Mutating an antibody Fv against a Paenibacillus HEPN domain

Target, a HEPN domain-containing protein from Paenibacillus: MVEIKERLLVLKMHEDVCYSICLYMLQCETMACEAAKAALYNLMKCDSFFVEDSHTKSILLRKESMKCALQLVKLKS

Starting antibody Fv: VH: QVQLQQSGAELSKPGASVKMSCKASGYNFKVGDIHWIKQRPGQGLEWIGYILLYDGGTEYNQNFKDKATLTADKSSSTAYMELSSLTSEDSAVYYCARHLVPLDYWGQGTTLTVSS VL: DIQLTQSPSSLAVSAGDNVTMSCKSSQSLSSKDSPFHSLAWYQQKPGQSPKLLIYWASRRESGVPDRFTGSGSGTDFTLTISRVQVEDLAIYYCHQDRGSTTFGGGTKLEIK

This is the structural model for those sequences.
Amino acid sequence: MVEIKERLLVLKMHEDVCYSICLYMLQCETMACEAAKAALYNLMKCDSFFVEDSHTKSILLRKESMKCALQLVKLKS
Amino acid sequence: QVQLQQSGAELSKPGASVKMSCKASGYNFKVGDIHWIKQRPGQGLEWIGYILLYDGGTEYNQNFKDKATLTADKSSSTAYMELSSLTSEDSAVYYCARHLVPLDYWGQGTTLTVSS
Amino acid sequence: DIQLTQSPSSLAVSAGDNVTMSCKSSQSLSSKDSPFHSLAWYQQKPGQSPKLLIYWASRRESGVPDRFTGSGSGTDFTLTISRVQVEDLAIYYCHQDRGSTTFGGGTKLEIK
């Protein structure tokens, strides 16, 4: 089990990538920030994310970031 | 503006090694992966591998595992690819490309010629 | 591994024509937990590097003219170019990145 402090450190390493994916999709900094926060929150609760290798982490990060960005577009459109 | 500037053309002999570079500007280099793609004259695009810039993790096409080595230097915002044990089959244009969502920005390519 | 088969391998048309080209994948590029089709289209003009046109099967990249349209789902995908212009002379590649990365063999478009 990965401790909460370690999880927060890992998520901080991925903040910029998550935000950048959301910004690419949304083309709006305010919406991108909102979507990225949602994605990081969901990943904080995903146990497998913290124990996977770099390749699998990258896939999970991208999938969650894109999902949250799309959900935000649907809710606000 | 995002740019990927690749190093200049290389002329090498069989059996040698070559290291080419891909310098990124206009964005946070830690964001996104750098992919490398091979294109022989008159041929299609062949994926070599990528490097994750936030932790240095790499993945390779199985056909390139013993051929290519990917590295990066965050302080200079530069990705590198080294090709070893060169043969004439390695003569090609090599592209680097940023992978954020798709491969959205590509370098101009580095031409490698391996002469016998 | 996912294989991408493009057709036709080449075609020649007159300026102003509409053209359609196909990309078929050996496996579905959609899934229950991902509403996105991991399929992109790239244009490579003579002597140039590839340029992104379309991602997620149908989303046009910023700055790409609206005469370029991507469509399709699952295993069958299409790039359509309406009112083809002389500068559209290129090879067009489809690309998928679900897991590993794969390119199609390309479709060469020539303008008469």
């Amino acid at each position: 089990m990965v401790e909460i402090k370690e999880r927060l450190l890992v998520l901080k390493m991925h903040e910029d990538v998550c935000y950048s994916i959301c910004l690419y999709m949304l083309q709006c900094e305010t919406m991108a920030c909102e979507a990225a926060k949602a994605a990081l929150y969901n990943l904080m609760k995903c146990d497998s994310f913290f124990v996977e290798d770099s390749h699998t982490k990258s896939i999970l990060l991208r999938k969650e970031s894109m999902k949250c960005a799309l959900q935000l577009v649907k809710l606000k459109s | 503006q995002v740019q990927l500037q690749q190093s200049g053309a290389e002329l090498s002999k069989p059996g040698a090694s070559v290291k080419m570079s891909c310098k990124a500007s206009g964005y946070n280099f830690k964001v996104g992966d750098i992919h490398w793609i091979k294109q022989r004259p008159g041929q299609g695009l062949e994926w070599i591998g990528y490097i994750l810039l936030y932790d240095g993790g790499t993945e390779y096409n199985q056909n390139f595992k013993d051929k290519a080595t990917l590295t990066a230097d965050k302080s200079s915002s530069t990705a590198y690819m080294e090709l070893s044990s060169l043969t004439s089959e390695d003569s090609a244009v090599y592209y680097c490309a940023r992978h954020l969502v798709p491969l959205d920005y590509w370098g101009q390519g580095t031409t490698l010629t391996v002469s016998s | 591994d996912i294989q991408l088969t493009q057709s036709p391998s080449s075609l020649a048309v007159s300026a102003g024509d509409n053209v359609t080209m196909s990309c078929k994948s050996s496996q579905s590029l959609s899934s229950k937990d991902s509403p996105f089709h991991s399929l992109a289209w790239y244009q490579q003009k003579p002597g140039q590097s590839p340029k992104l046109l379309i991602y997620w099967a149908s989303r046009r990249e910023s700055g790409v003219p609206d005469r370029f349209t991507g469509s399709g789902s699952g295993t069958d995908f299409t790039l359509t170019i309406s009112r083809v212009q002389v500068e559209d002379l290129a090879i067009y590649y489809c690309h998928q990145d679900r897991g590993s990365t794969t390119f199609g063999g390309g479709t060469k478009l020539e303008i008469k």

The site is helical. One stretch of the target presents D16, V17, S20, I21, Y24 and M25, and another presents S54, H55, S58, R62, K63, M66 and L70. Heavy-chain CDR-H3 contacts both, centring on Y24 and R62. CDR-H2 lies mainly against S54, H55 and S58, while the light chain reaches Y24, M25 and the region from R62 to L70.

All structures and effects on binding here are computed from a model of the interface, and none is measured. Residues are numbered sequentially along each chain. Each step mutates the template, the best design so far, and is compared with it.

1. Heavy-chain D33Y and D104E together make predicted affinity fall sharply. In the template, D33 in CDR-H1 only grazes target S58, and D104 in CDR-H3 rests against target Y24. The variant cannot be placed reliably on the target, so its contacts are unknown and neither mutation can be singled out. Both are discarded.

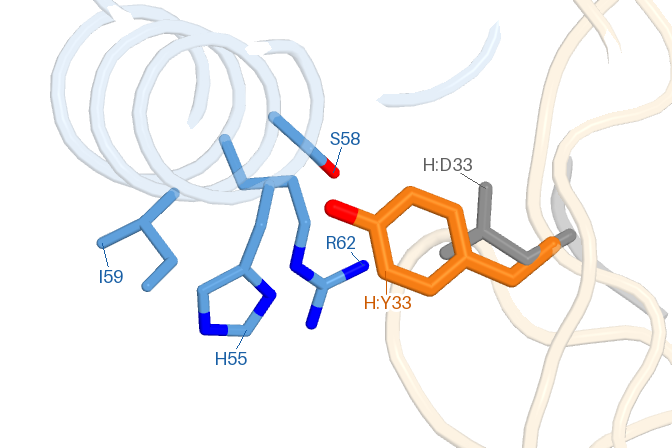
Heavy-chain D33Y overlaid on the earlier pose near target H55, S58, I59 and R62, with the old side chain gray, the new one orange and target residues blue. The close-ups each come from a single predicted structure, whose polar contacts are dashed; a bond that most other predictions lack is treated as absent in the text.

2. With heavy-chain L100I, predicted affinity rises. Like leucine, isoleucine at this CDR-H3 position packs against target S20, I21 and Y24, and its backbone hydrogen-bonds to R62. Elsewhere, heavy-chain Y54 gains contact with target M13, and heavy-chain N28 loses its hydrogen bond to target D16. Isoleucine branches closer to the backbone, which may fit this largely hydrophobic patch better. The variant becomes the template.

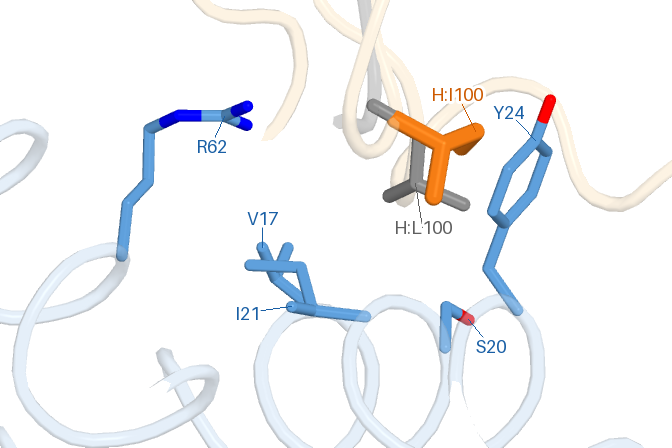
Heavy-chain L100I among target V17, S20, I21, Y24 and R62.

3. Heavy-chain D33I gives a far poorer predicted binder. Again no dependable pose emerges, and this time a single mutation is responsible. Since the aspartate hardly meets target S58, lost contact is an unlikely explanation. The position may need its small size or its negative charge, perhaps to support the neighbouring loops. The template keeps D33.

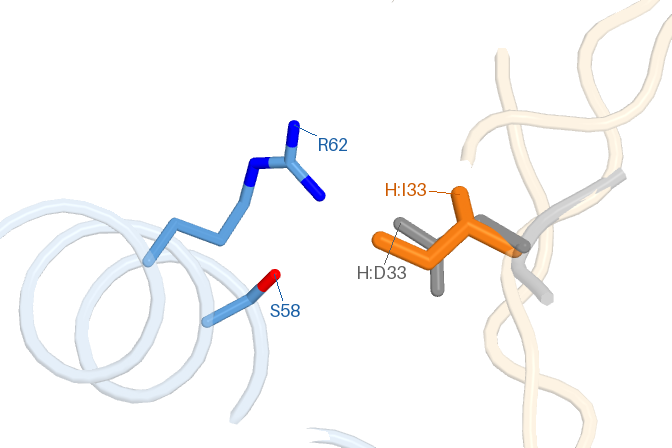
Heavy-chain D33I overlaid on the earlier pose near target S58 and R62.

4. Combining heavy-chain D33I with G57V underperforms badly in silico. G57 in CDR-H2 lies at the fringe of target S54, but the variant has no trustworthy pose in which to examine the valine. D33I alone does similar damage, so this step shows only that G57V does not rescue it. Neither is kept.

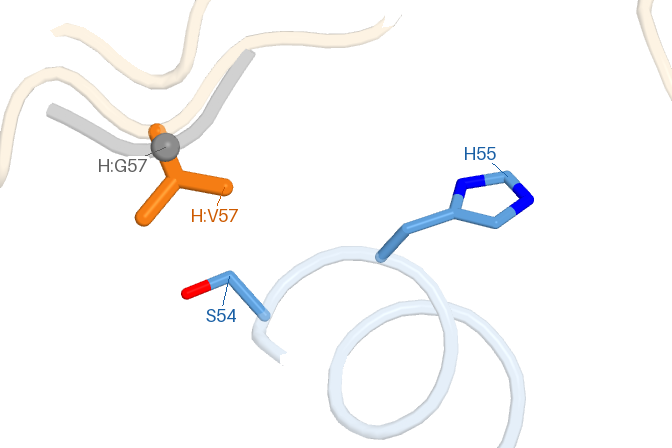
Heavy-chain G57V overlaid on the earlier pose near target S54 and H55.

5. Heavy-chain D55E with light-chain F36E outperforms the template in silico. In CDR-H2, the longer E55 preserves the hydrogen bond to target S54. In CDR-L1, F36 lies across target M25, M66, K67 and L70, whereas E36 rests against K63. An acid may suit this lysine-bearing edge of the site, although no salt bridge is seen and the gain could come from either mutation. Both enter the template.

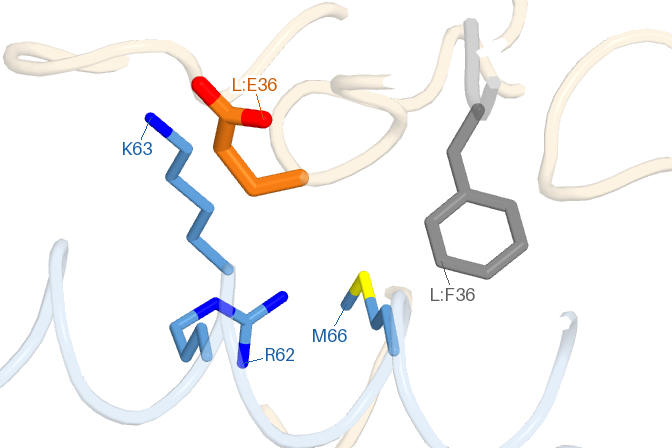
Light-chain F36E near target R62, K63 and M66, with the old binder overlaid on the new pose.

6. Predicted affinity falls with light-chain Y55N. This framework tyrosine packs against target Y24, which the shorter asparagine scarcely reaches. Heavy-chain I100 and D104 also lose their packing on Y24, and a new hydrogen bond from light-chain R59 to the Y24 backbone does not compensate. The ring of Y55 probably helps organize the residues around the target tyrosine, and it stays.

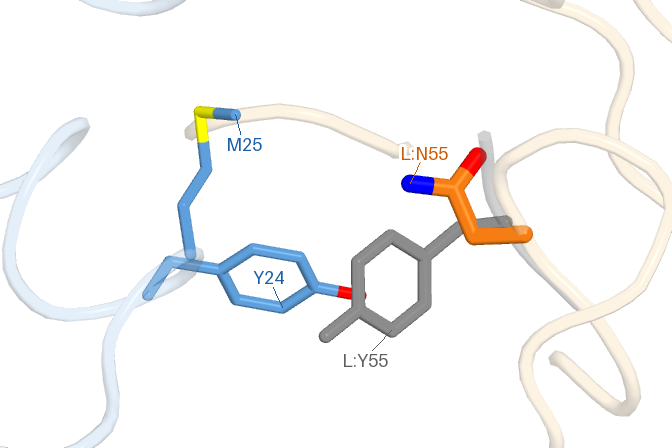
Light-chain Y55N beside target Y24 and M25.

7. Light-chain P35L and Y55G yield a poorer predicted binder. P35 in CDR-L1 brushes target M66, K67 and L70, while leucine finds no lasting contact. Glycine at 55 largely gives up Y24, and the pattern of step 6 returns: heavy-chain I100 and D104 lose Y24 as light-chain R59 bonds to its backbone. Heavy-chain V31 also loses target S20, and heavy-chain E55 gains packing on S54. The repetition points to the missing ring, though P35L may contribute. The template stands.

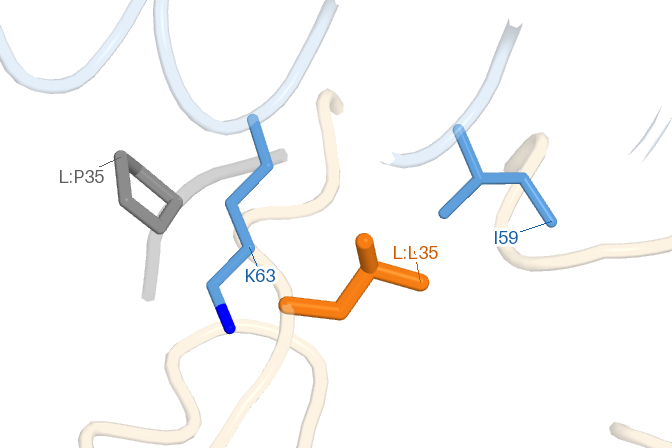
Light-chain P35L near target I59 and K63, with the old binder overlaid on the new pose.

8. Pairing heavy-chain D33Y with light-chain E36D lowers predicted affinity steeply. Here Y33 does have a pose, hydrogen-bonding to target S58 and packing against S58 and R62, while the shorter D36 loses hold of K63. The mutations are not separated, but every variant lacking heavy-chain D33 has fared very poorly, which suggests that new contacts cannot replace what the aspartate provides. Both are dropped.

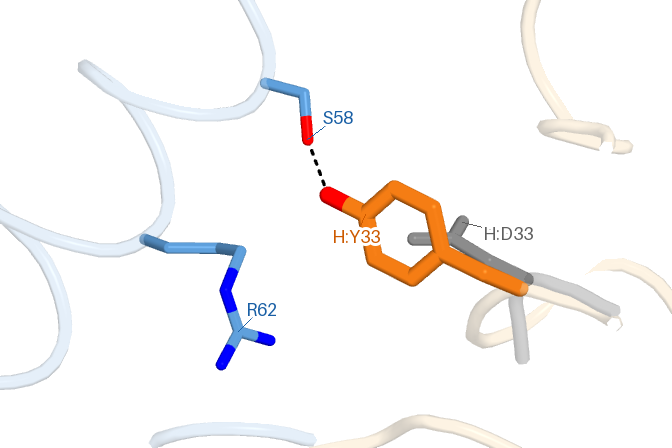
Heavy-chain D33Y against target S58 and R62.

9. Heavy-chain D104Y plus light-chain K32M is a much poorer predicted binder. Light-chain position 32 has no stable target contact as either residue. Y104 leaves target Y24 for I4 and K5, and the whole pose shifts. Heavy-chain H99 loses its hydrogen bond to R62, and heavy-chain V31 and I100 lose S20. The bulky tyrosine is the likelier cause, plausibly pulling CDR-H3 out of position. The template is unchanged.

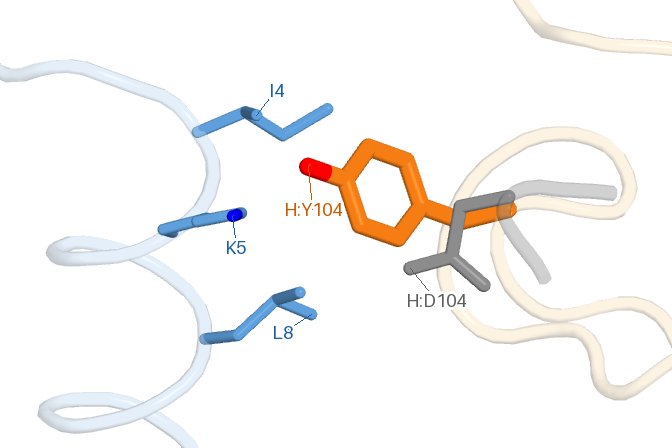
Heavy-chain D104Y near target I4, K5 and L8, with the old binder overlaid on the new pose.

10. Heavy-chain V31S and Y54W underperform in silico. V31 in CDR-H1 packs against target D16, V17 and S20, which the smaller, polar serine only skims. In CDR-H2, tryptophan keeps the contacts of Y54 with H14 and V17 but misses M13, despite its larger ring. Both mutations thin the packing along this helix, so either could explain the decline. Neither is carried forward.

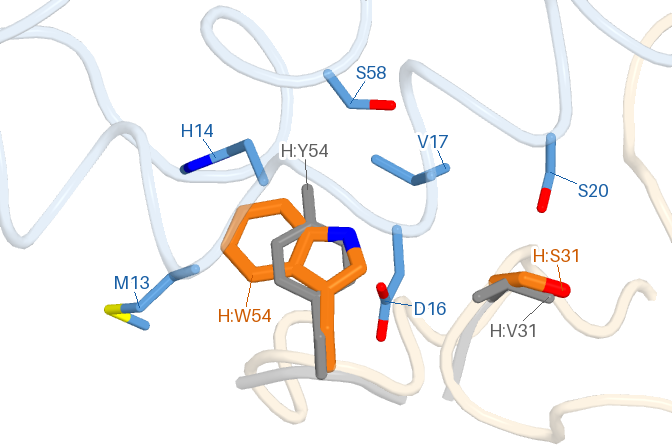
Heavy-chain Y54W and V31S along target M13, H14, D16, V17 and S20.

11. Heavy-chain G56L with light-chain R98T raises predicted affinity. Heavy-chain position 56 makes no persistent target contact before or after. In CDR-L3, R98 has none either, and T98 only lightly meets target I59 and K63. Its neighbour, light-chain G99, gains a backbone hydrogen bond to target H55. Removing a positive charge near R62 and K63 may let the loop settle, but the share of each mutation is unknown. This variant becomes the template.

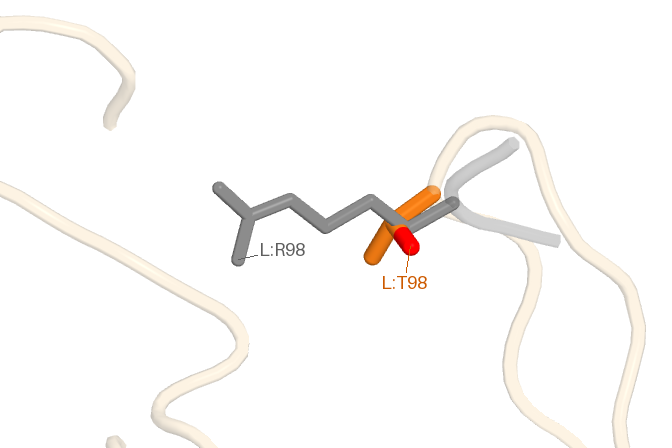
Light-chain R98T, with no target residue close enough to be drawn.

12. Heavy-chain Y54H and light-chain S31D leave predicted affinity about level. H54 keeps target H14 and V17 and adds a hydrogen bond to H14, but gives up M13. Light-chain D31 forms a salt bridge with target K63, where serine had no regular contact. Meanwhile, the bond from light-chain G99 to H55 disappears. Gains and losses may cancel, and the template is retained.

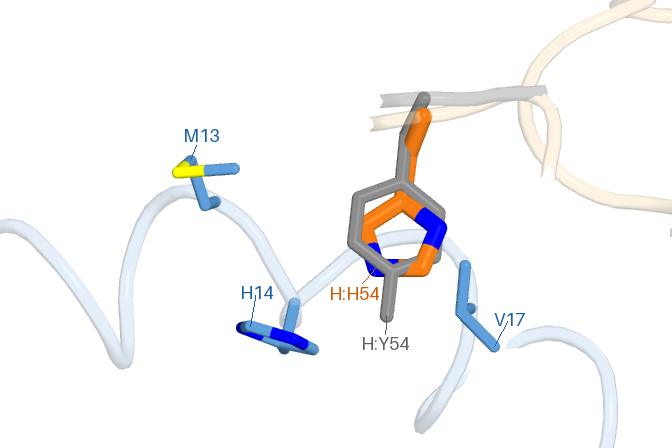
Heavy-chain Y54H beside target M13, H14 and V17.

13. With heavy-chain E59T and D104E, predicted affinity falls. T59 in CDR-H2 still packs against target H55, and E104 still meets Y24. The only contact lost is between heavy-chain V31 and target S20, so the contacts explain little. Every replacement of D104 has come in a poorer predicted design, but always with a second mutation. Both original residues remain.

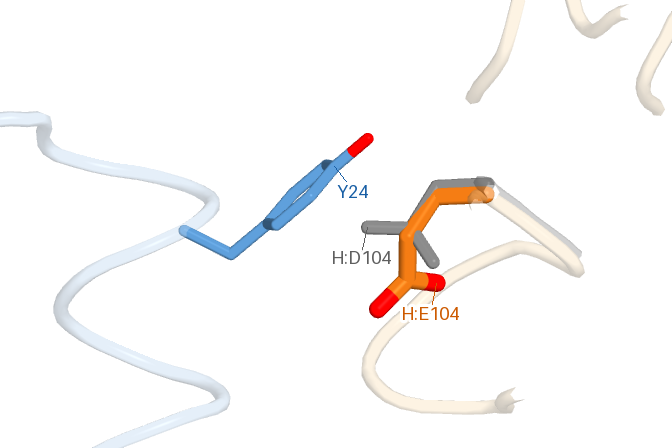
Heavy-chain D104E beside target Y24.

14. Light-chain S31D with R59N underperforms in silico. D31 again forms its salt bridge to target K63. In CDR-L2, however, the long R59 hydrogen-bonds to the backbone of target M25, and asparagine keeps no contact. Because S31D also appears in the neutral step 12, losing the arginine is the more probable cause. Neither mutation is adopted.

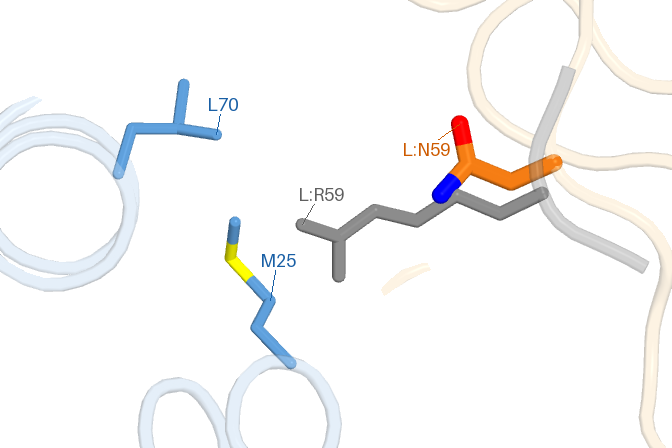
Light-chain R59N near target M25 and L70.

15. Heavy-chain G57V alone makes a poorer predicted binder. Valine packs against target S54, which glycine merely approaches, and heavy-chain V31 gains V17, but heavy-chain V101 loses M66. Glycine permits backbone angles that valine resists, so the added contacts may come at the cost of strain in CDR-H2. G57 is kept.

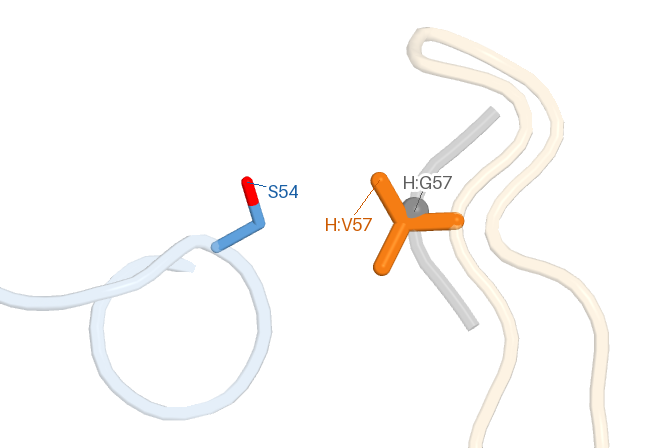
Heavy-chain G57V beside target S54.

The best design is the template from step 11, carrying heavy-chain L100I, D55E and G56L and light-chain F36E and R98T. It is a far better predicted binder than the starting Fv, and its interface is modelled with confidence.

Final design: VH: QVQLQQSGAELSKPGASVKMSCKASGYNFKVGDIHWIKQRPGQGLEWIGYILLYELGTEYNQNFKDKATLTADKSSSTAYMELSSLTSEDSAVYYCARHIVPLDYWGQGTTLTVSS VL: DIQLTQSPSSLAVSAGDNVTMSCKSSQSLSSKDSPEHSLAWYQQKPGQSPKLLIYWASRRESGVPDRFTGSGSGTDFTLTISRVQVEDLAIYYCHQDTGSTTFGGGTKLEIK

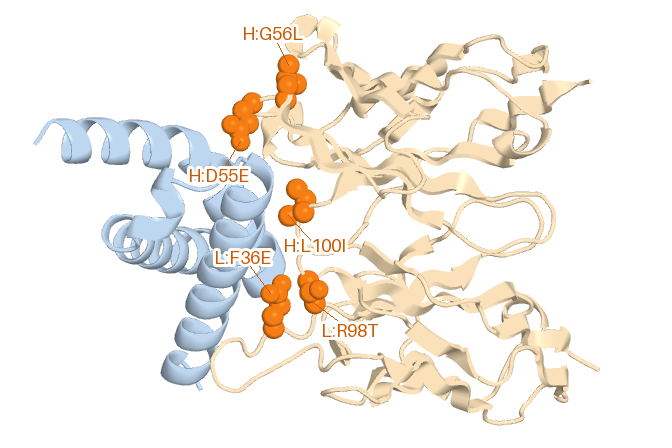
The final complex, with the target pale blue, the binder pale orange and side chains that differ from the start as orange spheres.

The predictions favor a binder built around target Y24 and R62. Heavy-chain I100 and V101 supply branched hydrophobic side chains against I21 and Y24, with backbone hydrogen bonds to R62. Heavy-chain H99 and the acidic light-chain D97 also engage R62. Heavy-chain P102 and D104 and light-chain Y55 and E61 surround Y24, and the aromatic ring at light-chain 55 appears especially useful.

Around this core, the favored design places heavy-chain V31 and Y54 along the helix from M13 to S20, heavy-chain E55 at S54, and heavy-chain Y50 and the light-chain G99 backbone at H55. Light-chain W56 covers M25, M66 and L70, and light-chain R59 reaches the M25 backbone. Light-chain E36, which ends up against M66, and T98 make the antibody less positive near K63, though neither is tested alone.

The predictions weigh most heavily against bulky, uncharged replacements for heavy-chain D33. They also disfavor small residues at light-chain 55, valine at heavy-chain 57 and, less certainly, changes to heavy-chain D104 or light-chain R59. On this target, a new contact is not enough to raise predicted affinity, and a residue that makes almost none can still matter greatly.